User: The target is molybdenum cofactor cytidylyltransferase from an unclassified Arenibacter.

Target sequence: MPKDLHVAILIMAAGTSSRMKAIKQLLPWGDSTLMGNALNNARYSKATKVLTVLGAYQEEIQQATDFRHCETIYNPDWKMGLGNSIACGTKHLLGQDQVYGGIMVMLTDQPLIDDQYLNTLIDNFSNSQHSIVATKYVDRVGVPAIFGKIHFKALMELNSDHGAREIIKTHPNDVMGIAADGKELDIDTLEEYERVKKSNQ

Starting antibody Fv, numbered sequentially along each chain: VH: QVQLKQSGPGLVQPSQSLSITCTVSGFSLTDKAVHWVRQSPGKGLEWLGVILADGEKFYNTPFTSRLSINKDNSKSQVFFKMNSLQSNDTAIYYCARPLFTPFSPLAYWGQGTLVTVSA VL: DILLTQSPVILSVSPGERVSFSCRASQSIFPLLHWYQQRTNGSPRLLIKYASKLESGIPSRFSGSGSGTDFTLSINSVESEDIADYYCQQQSYDGATFGAGTKLELK

Modelled complex:
């Protein structure tokens, strides 16, 4: 059964980079930044809406990034953690007139995630009975992940720094995992950033 | 209004220590970082180091052995000290505050302190 | 180690002329490039942030552009108050680096 084809993307950019001494979202990547790369891939995906949730570095990211094609919001409670910022973005999307069949959560620190992979997630969500389509890791599933309508209340009620993983853990039979073939690699340190940047040249 | 006012010195003898006080107003040292930059004819503008709002410090590698940056939040003062001055340390020394975060461009500058190291 | 190369060393112009200042980075740093003005006996003054964003209070005759490694500061119509030295600066995760500067002078 085809689902509603309207999928919105939340790009999570509200957190600090306490382990880096840099603004992670603004690290150079290709001809842009990690933030700009995420925006570009989301913009050219099949998603019908892209929303960026800002927080700790809101003013600097706004000054350094071209948001002409993507709505932004500021979460004043960003210190409450990633889950709170997801809830903030979800509440904003669901307050709009457009009806969404799914909400995709993605981060800026997985720069190898591209629009083709995002489309793979959207296509599987549209063609499957699963209410969650998530990225497969070695020993778990995680973001980028699409949550169907039955999970929207749970997304709005997130209040921890664990993000949406808690929803995935409590619904294991509703989750389809999609292999990303190494694109899911995330950047948490400047050493990782330099290594990944060099290998992707 | 954000201001950074720098104290003293002028002429310094070789091997002596340089001390400059940067007194800030219009913001709190518990909210913003303060950077130090010098300007010399030979090397132009050169970043020296930073003290963060929480007191953490980072020094440019060539200066780590002789540079010390400290502050007193209650007096709104930042203290710059550099030891073992040589003639190539002759420069104008600036304190500066970033715009938003410690990684922001430097929007507010002190008036500069000319330091001359004589023979 | 990121090097910034500014050119030319000196620009000589008449009031009203359009001028451009070049800054080239040794590796890709976009958009983390900023421009400063320094008048004689003055402190550096922030003009352009993040390659193209005008700082508050800076006249609209100033503009910035760039991509990857190549950055340009422009003054659309030079005024006598624009006579100064101009510096580019990169801000990266391992510190800050400034270019050597370009002097703008009157003919």
């Amino acid at each position: 059964m085809p689902k509603d084809l309207h999928v919105a993307i939340l790009i999570m950019a509200a957190g600090t980079s306490s382990r880096m001494k840099a603004i992670k979202q603004l690290l150079p990547w290709g001809d842009s930044t990690l933030m700009g790369n995420a925006l570009n891939n989301a913009r050219y995906s099949k998603a019908t809406k892209v929303l960026t949730v800002l927080g700790a570095y809101q003013e600097e990211i706004q000054q350094a990034t071209d948001f002409r094609h993507c709505e932004t919001i500021y979460n004043p409670d960003w210190k409450m953690g990633l889950g709170n910022s997801i809830a903030c973005g979800t509440k904003h999307l669901l307050g709009q007139d457009q009806v969404y069949g799914g909400i995709m959560v993605m981060l800026t620190d997985q720069p190898l995630i591209d629009d083709q992979y995002l489309n793979t997630l959207i296509d599987n969500f549209s063609n499957s009975q699963h209410s969650i389509v998530a990225t497969k890791y070695v020993d778990r599933v995680g973001v980028p992940a699409i949550f169907g309508k039955i999970h929207f209340k749970a997304l709005m009620e997130l209040n921890s720094d664990h993000g949406a993983r808690e929803i995935i853990k409590t619904h294991p039979n509703d989750v389809m995992g999609i292999a990303a073939d190494g694109k899911e690699l995330d950047i948490d340190t400047l050493e990782e950033y330099e290594r990944v940047k060099k290998s992707n040249q | 209004q954000v201001q950074l006012k720098q104290s003293g010195p002028g002429l310094v003898q070789p091997s002596q220590s340089l001390s400059i006080t940067c007194t800030v107003s219009g913001f709190s040292l518990t909210d913003k970082a303060v950077h130090w930059v010098r300007q010399s004819p030979g090397k132009g503008l050169e970043w020296l180091g930073v003290i963060l709002a929480d007191g953490e410090k980072f020094y440019n590698t060539p200066f780590t052995s002789r540079l010390s940056i400290n502050k007193d939040n209650s007096k709104s003062q930042v203290f710059f000290k550099m030891n073992s001055l040589q003639s190539n340390d002759t420069a104008i020394y600036y304190c500066a505050r970033p715009l938003f975060t410690p990684f922001s461009p430097l929007a507010y500058w002190g008036q500069g302190t000319l330091v001359t190291v004589s023979a | 180690d990121i090097l910034l190369t500014q050119s030319p060393v000196i620009l000589s112009v008449s009031p009203g002329e359009r001028v451009s200042f070049s800054c080239r980075a040794s590796q890709s740093i976009f958009p983390l490039l900023h421009w400063y003005q320094q008048r004689t006996n003055g402190s550096p003054r922030l003009l352009i942030k993040y390659a193209s964003k005008l700082e508050s209070g800076i006249p609209s005759r100033f503009s910035g552009s760039g991509s990857g490694t190549d950055f340009t500061l422009s003054i659309n119509s030079v005024e006598s108050e624009d006579i100064a030295d101009y510096y580019c600066q990169q801000q990266s995760y391992d510190g800050a680096t400034f270019g050597a500067g370009t002097k703008l002078e009157l003919k």

Advisor: All structures and effects described here come from computation, and none is an experimental measurement.

User: What happens with heavy-chain F103D and light-chain Y93K together?

Advisor: This variant is a much poorer predicted binder. In the starting design, heavy-chain F103 in CDR-H3 rests against target K21, A22 and I23. Light-chain Y93 in CDR-L3 lies against target L27, L190 and Y193 and hydrogen bonds to E194. With both replaced, the model cannot place the antibody reliably. Putting charges on two largely nonpolar patches is probably costly, though the blame cannot be divided between them.

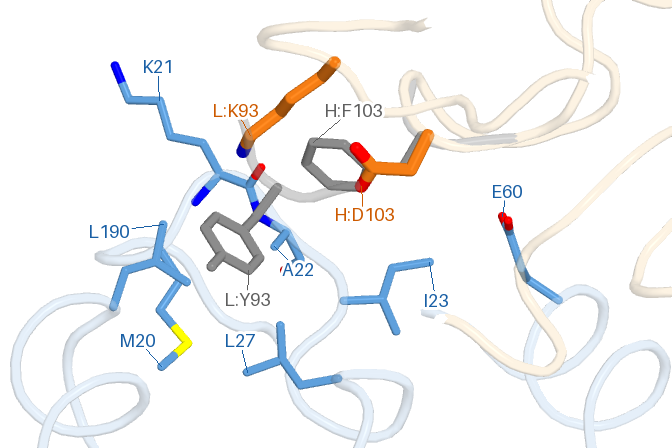
Light-chain Y93K and heavy-chain F103D are overlaid on the earlier pose near target K21, A22, I23, L27 and L190, with old side chains gray, new ones orange and target residues blue. Only one of the repeated predictions is pictured each time, with dashes for its possible hydrogen bonds; only those that persist from model to model count as bonds in the text.

User: What about heavy-chain E56L?

Advisor: It is predicted to impair binding. Heavy-chain E56, in CDR-H2, forms a salt bridge with target K21, and the leucine variant has no dependable pose. Leucine cannot pair with a positive charge, which may explain the loss. The starting design remains the best so far.

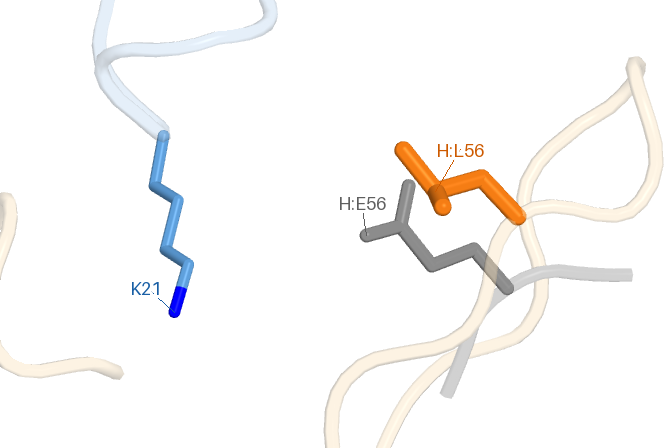
Heavy-chain E56L is shown with target K21.

User: How does light-chain K49R fare?

Advisor: The antibody is less likely to bind, by the model. Light-chain K49 is a framework residue that hydrogen bonds to target Q63. Arginine keeps the charge, yet its binding arrangement is uncertain. Perhaps its broader tip fits less well, since charge alone does not seem to be enough.

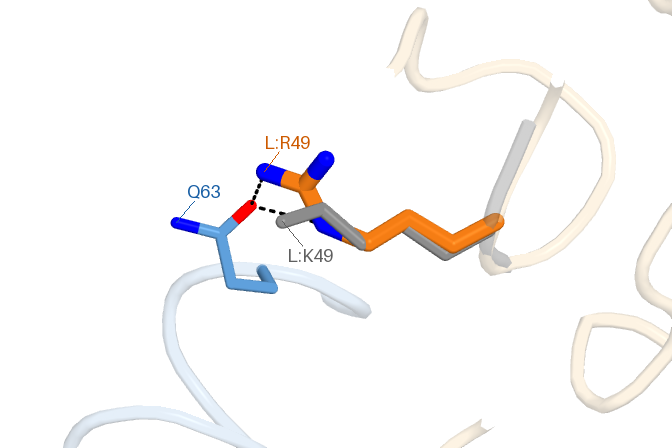
Light-chain K49R is shown with target Q63.

User: And heavy-chain F100W combined with light-chain L32M?

Advisor: The pair is predicted to improve binding greatly, and it becomes the best design so far. Heavy-chain W100 in CDR-H3 covers the same target residues as the phenylalanine, E59, E60 and Q63, with a larger ring. In CDR-L1, light-chain M32 sits against target L26, whereas the leucine met P28. Elsewhere, heavy-chain F103 reaches target Y57, light-chain Q27 hydrogen bonds to target K197, and light-chain S92 meets target P28. A broader ring and a more flexible nonpolar chain may seat the loops better, but neither mutation can be credited alone.

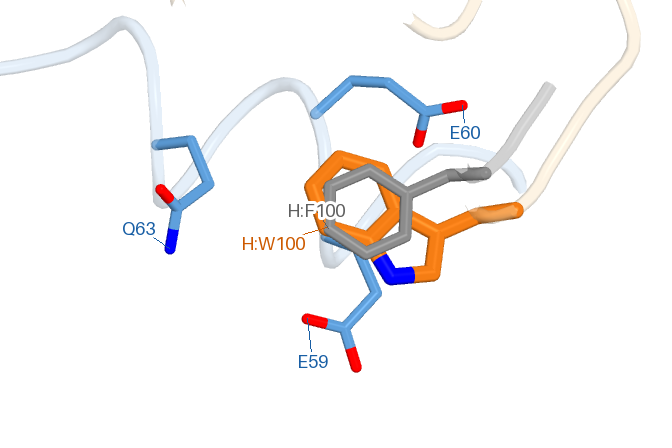
Heavy-chain F100W is shown with target E59, E60 and Q63.

User: What do light-chain I29V and K53E do to that design?

Advisor: They make it far less likely to bind, by the model. Light-chain I29 in CDR-L1 only grazes target P28, while light-chain K53 in CDR-L2 leans on target Q63. The variant yields no trustworthy pose. Reversing the charge near a helix that carries target E59 and E60 could cause repulsion, but the smaller valine might also unsettle its loop.

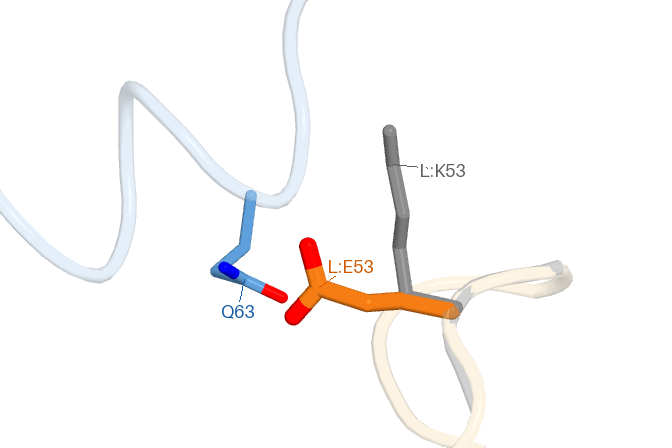
Light-chain K53E is overlaid on the earlier pose beside target Q63.

User: What is the effect of light-chain K49Y?

Advisor: The result is a poorer predicted binder. In the best design so far, light-chain K49 lies against target Q63, and tyrosine does the same. The contacts therefore do not explain the decline, although a rigid, neutral ring is quite unlike a slim, charged lysine.

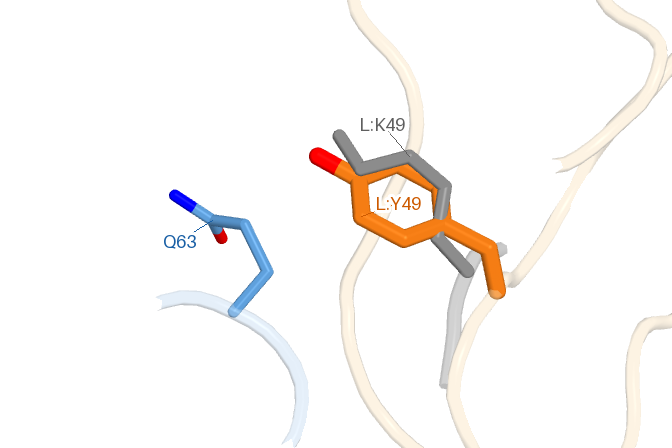
Light-chain K49Y is shown beside target Q63.

User: How about light-chain Y93F?

Advisor: This mutation is predicted to impair binding. Light-chain Y93 here contacts target L27, P28, L190, Y193 and E194, with hydrogen bonds to E194 and K197. Phenylalanine keeps L27, L190 and Y193 and adds target A22, but loses the hydrogen bonds. Both it and light-chain S92 also lose their hold on target P28. Either the missing polar contacts or the shifted packing could be responsible.

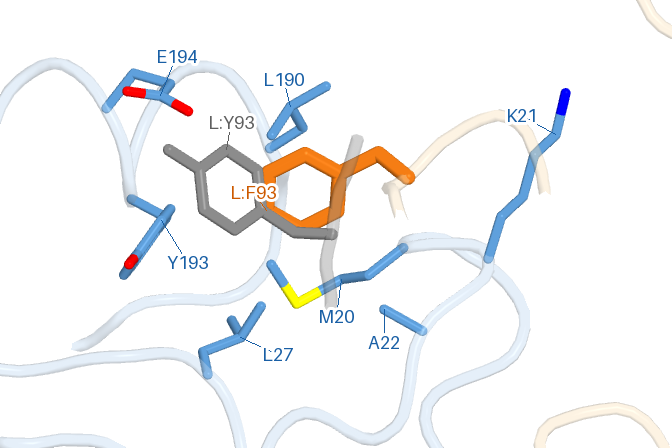
Light-chain Y93F is shown with target A22, L27, L190, Y193 and E194.

User: What does heavy-chain T101I do?

Advisor: It gives a far poorer predicted binder. Heavy-chain T101 in CDR-H3 nestles against target Y57 and E60, hydrogen bonding to E60 through both its backbone and its side chain. With isoleucine, the model finds no convincing pose. The likely reason is that a bulkier, nonpolar group replaces the hydroxyl, crowding the target's carboxylate and removing one of its partners.

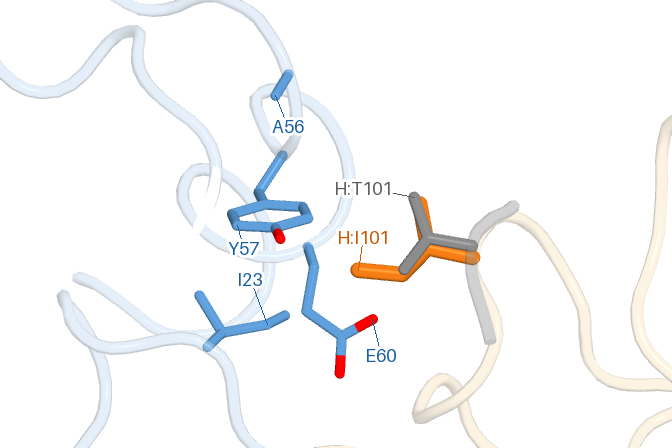
Heavy-chain T101I is shown with target I23, A56, Y57 and E60.

User: And light-chain K49T?

Advisor: Binding is less likely, by the model. The lysine reaches target Q63, while the short threonine makes no lasting contact with the target. Since arginine and tyrosine also fare worse, this position seems to favor lysine's particular mix of length, slimness and charge.

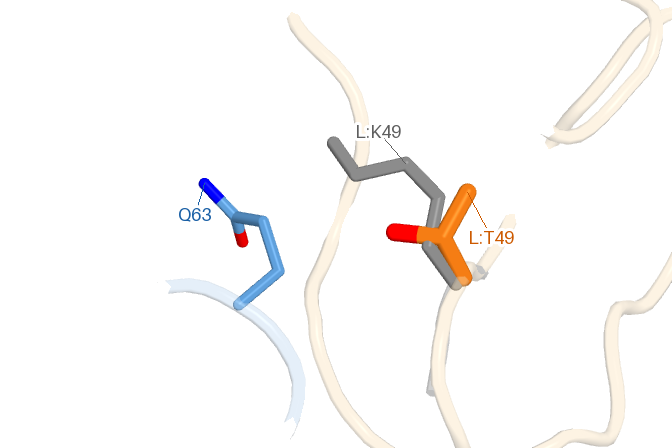
Light-chain K49T is shown near target Q63.

User: What happens with heavy-chain P102H?

Advisor: It is predicted to improve binding, and it joins heavy-chain W100 and light-chain M32 in the best design so far. The proline in CDR-H3 has no consistent target contact, whereas histidine lies against target Y57. Light-chain K53 also trades its packing on target Q63 for a hydrogen bond to that residue's backbone. In exchange, heavy-chain F103 leaves target Y57, and heavy-chain S104 loses its hydrogen bond to target E60. The gain may come from the new ring contact, or from freeing the loop of proline's constraint.

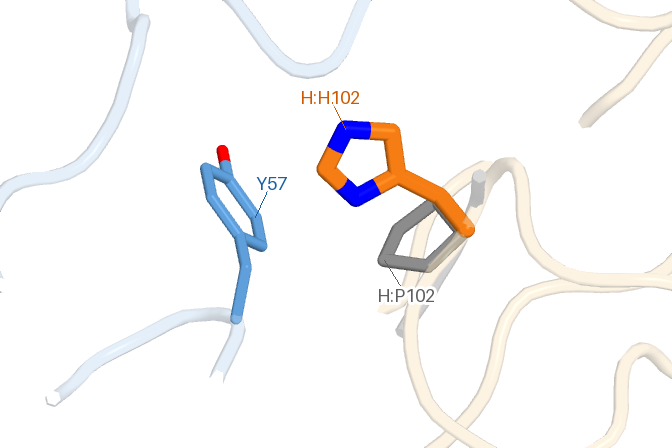
Heavy-chain P102H is shown with target Y57.

User: How does light-chain F30H turn out?

Advisor: It is a poorer predicted binder. Either ring at this CDR-L1 position merely brushes target D31, S32 and T33. Farther away, heavy-chain Y59 and light-chain G95 gain backbone hydrogen bonds to target K21, and light-chain D94 forms a salt bridge with it. Meanwhile, light-chain Y93 loses its hydrogen bond to target K197. The local contacts offer no clear cause, and the added polar contacts bring no net benefit.

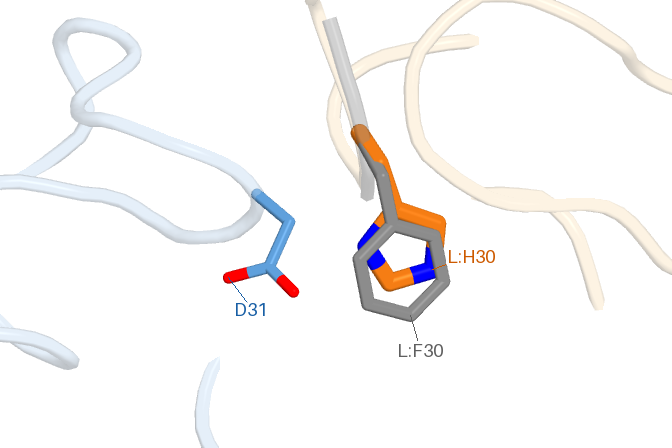
Light-chain F30H is shown with target D31.

User: What about light-chain K53S?

Advisor: The model predicts that it impairs binding. Light-chain K53 hydrogen bonds to the backbone of target Q63, which serine hardly reaches. Light-chain Y93 also loses its packing on target P28 and its hydrogen bond to K197, while heavy-chain Y59 and light-chain D94 again engage target K21. A long, positive side chain probably suits this spot, which would also fit the result for the variant containing light-chain K53E.

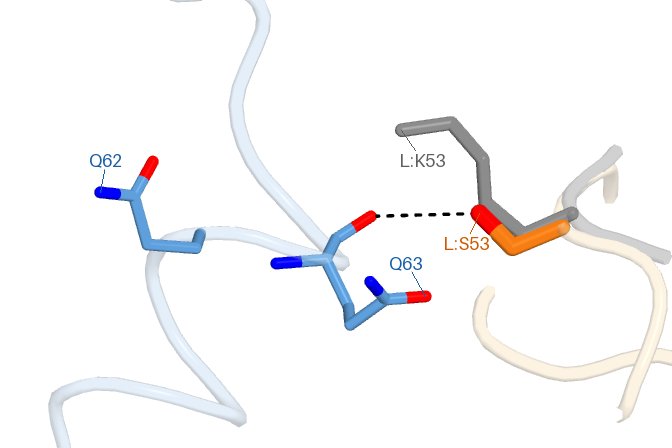
Light-chain K53S is shown with target Q62 and Q63.

User: What comes of light-chain Y93I?

Advisor: This variant is more likely to bind, by the model, and becomes the best design so far. Isoleucine keeps contact with target P28, L190 and Y193, while giving up L27 and the hydrogen bonds to E194 and K197. Elsewhere, heavy-chain F103 returns to target Y57, heavy-chain S104 trades packing on target E60 for a hydrogen bond, and light-chain K49 hydrogen bonds to target Q63. Light-chain S92 slips off target P28.

The tyrosine's hydrogen bonds thus appear dispensable, so their loss is unlikely to be the whole explanation for light-chain Y93F. A compact nonpolar side chain that stays on target P28 may let the whole interface settle better, although the phenylalanine variant also lacks heavy-chain H102.

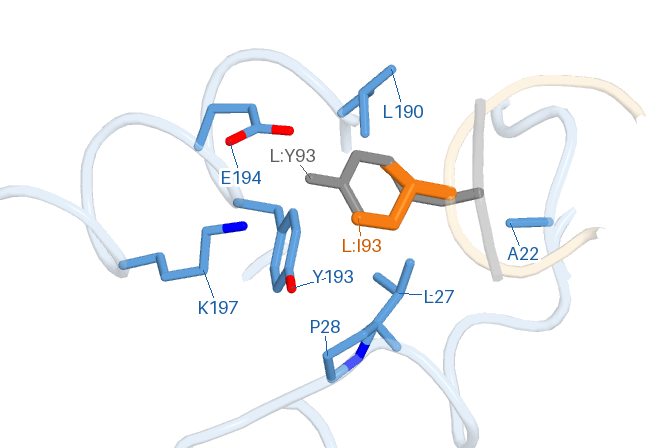
Light-chain Y93I is shown with target A22, L27, P28, L190, Y193, E194 and K197.

User: And light-chain S92L?

Advisor: The mutation makes a poorer predicted binder. Light-chain S92 in CDR-L3 only skims target A22, L27 and P28, while leucine presses against L27 and P28. Light-chain P31 gains contact with target T33, and light-chain D94 forms a backbone hydrogen bond with target K21. However, light-chain K53 loses its hydrogen bond to the backbone of target Q63. The extra bulk may nudge the antibody away from a better fit.

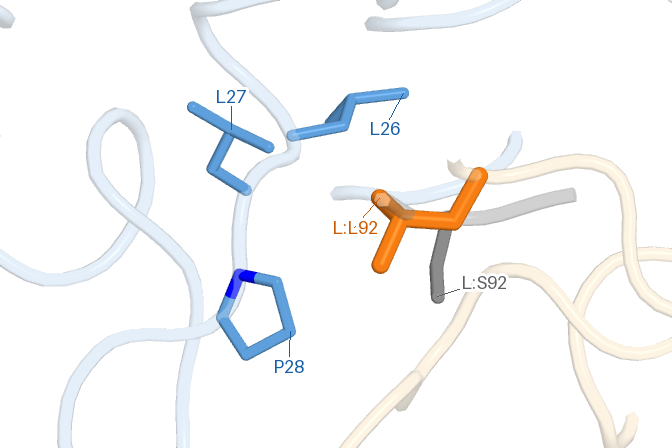
Light-chain S92L is shown with target L26, L27 and P28.

User: Which design is best overall, and what does this target want from a binder?

Advisor: The best design carries heavy-chain F100W and P102H with light-chain L32M and Y93I. It is a far better predicted binder than the starting design, and its interface is modelled with confidence.

Final sequence: VH: QVQLKQSGPGLVQPSQSLSITCTVSGFSLTDKAVHWVRQSPGKGLEWLGVILADGEKFYNTPFTSRLSINKDNSKSQVFFKMNSLQSNDTAIYYCARPLWTHFSPLAYWGQGTLVTVSA VL: DILLTQSPVILSVSPGERVSFSCRASQSIFPMLHWYQQRTNGSPRLLIKYASKLESGIPSRFSGSGSGTDFTLSINSVESEDIADYYCQQQSIDGATFGAGTKLELK

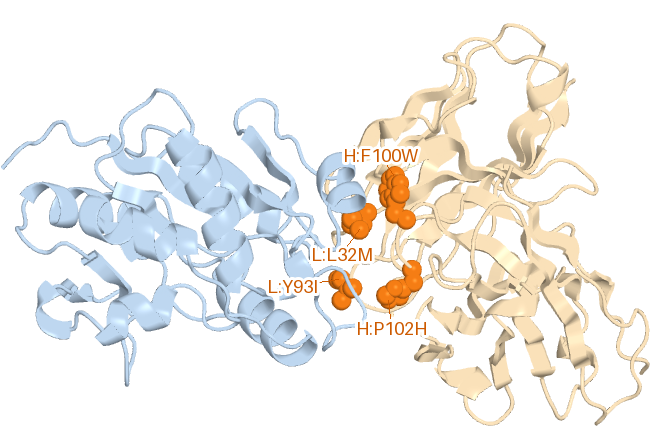
The whole final complex is shown with the target pale blue, the binder pale orange and the side chains that differ from the start as orange spheres.

The predictions favor a close fit along the target helix that bears E59, E60, Q63 and A64. Heavy-chain W100 and light-chain Y50 lay aromatic rings on it, heavy-chain T101 and S104 offer small hydroxyl-bearing side chains to target E60, and light-chain K49 and K53 reach target Q63 with long, positive ones. Histidine is preferred to proline at heavy-chain 102, although its contact with target Y57 is not a steady feature of the final model.

Nonpolar packing carries much of the rest. Heavy-chain F103 covers target K21 to I23 and Y57, light-chain M32 meets target L26, and a compact light-chain I93 fits against target P28, L190 and Y193. At the edge, light-chain Q27 hydrogen bonds to target K197.

The predictions argue against charging heavy-chain 103 and light-chain 93 together, putting isoleucine at heavy-chain 101, or replacing either of those light-chain lysines. They also favor keeping heavy-chain E56 acidic, light-chain F30 as it is and light-chain S92 small. Extra contacts, such as those to target K21, are no guarantee of better predicted binding when others are lost along the way.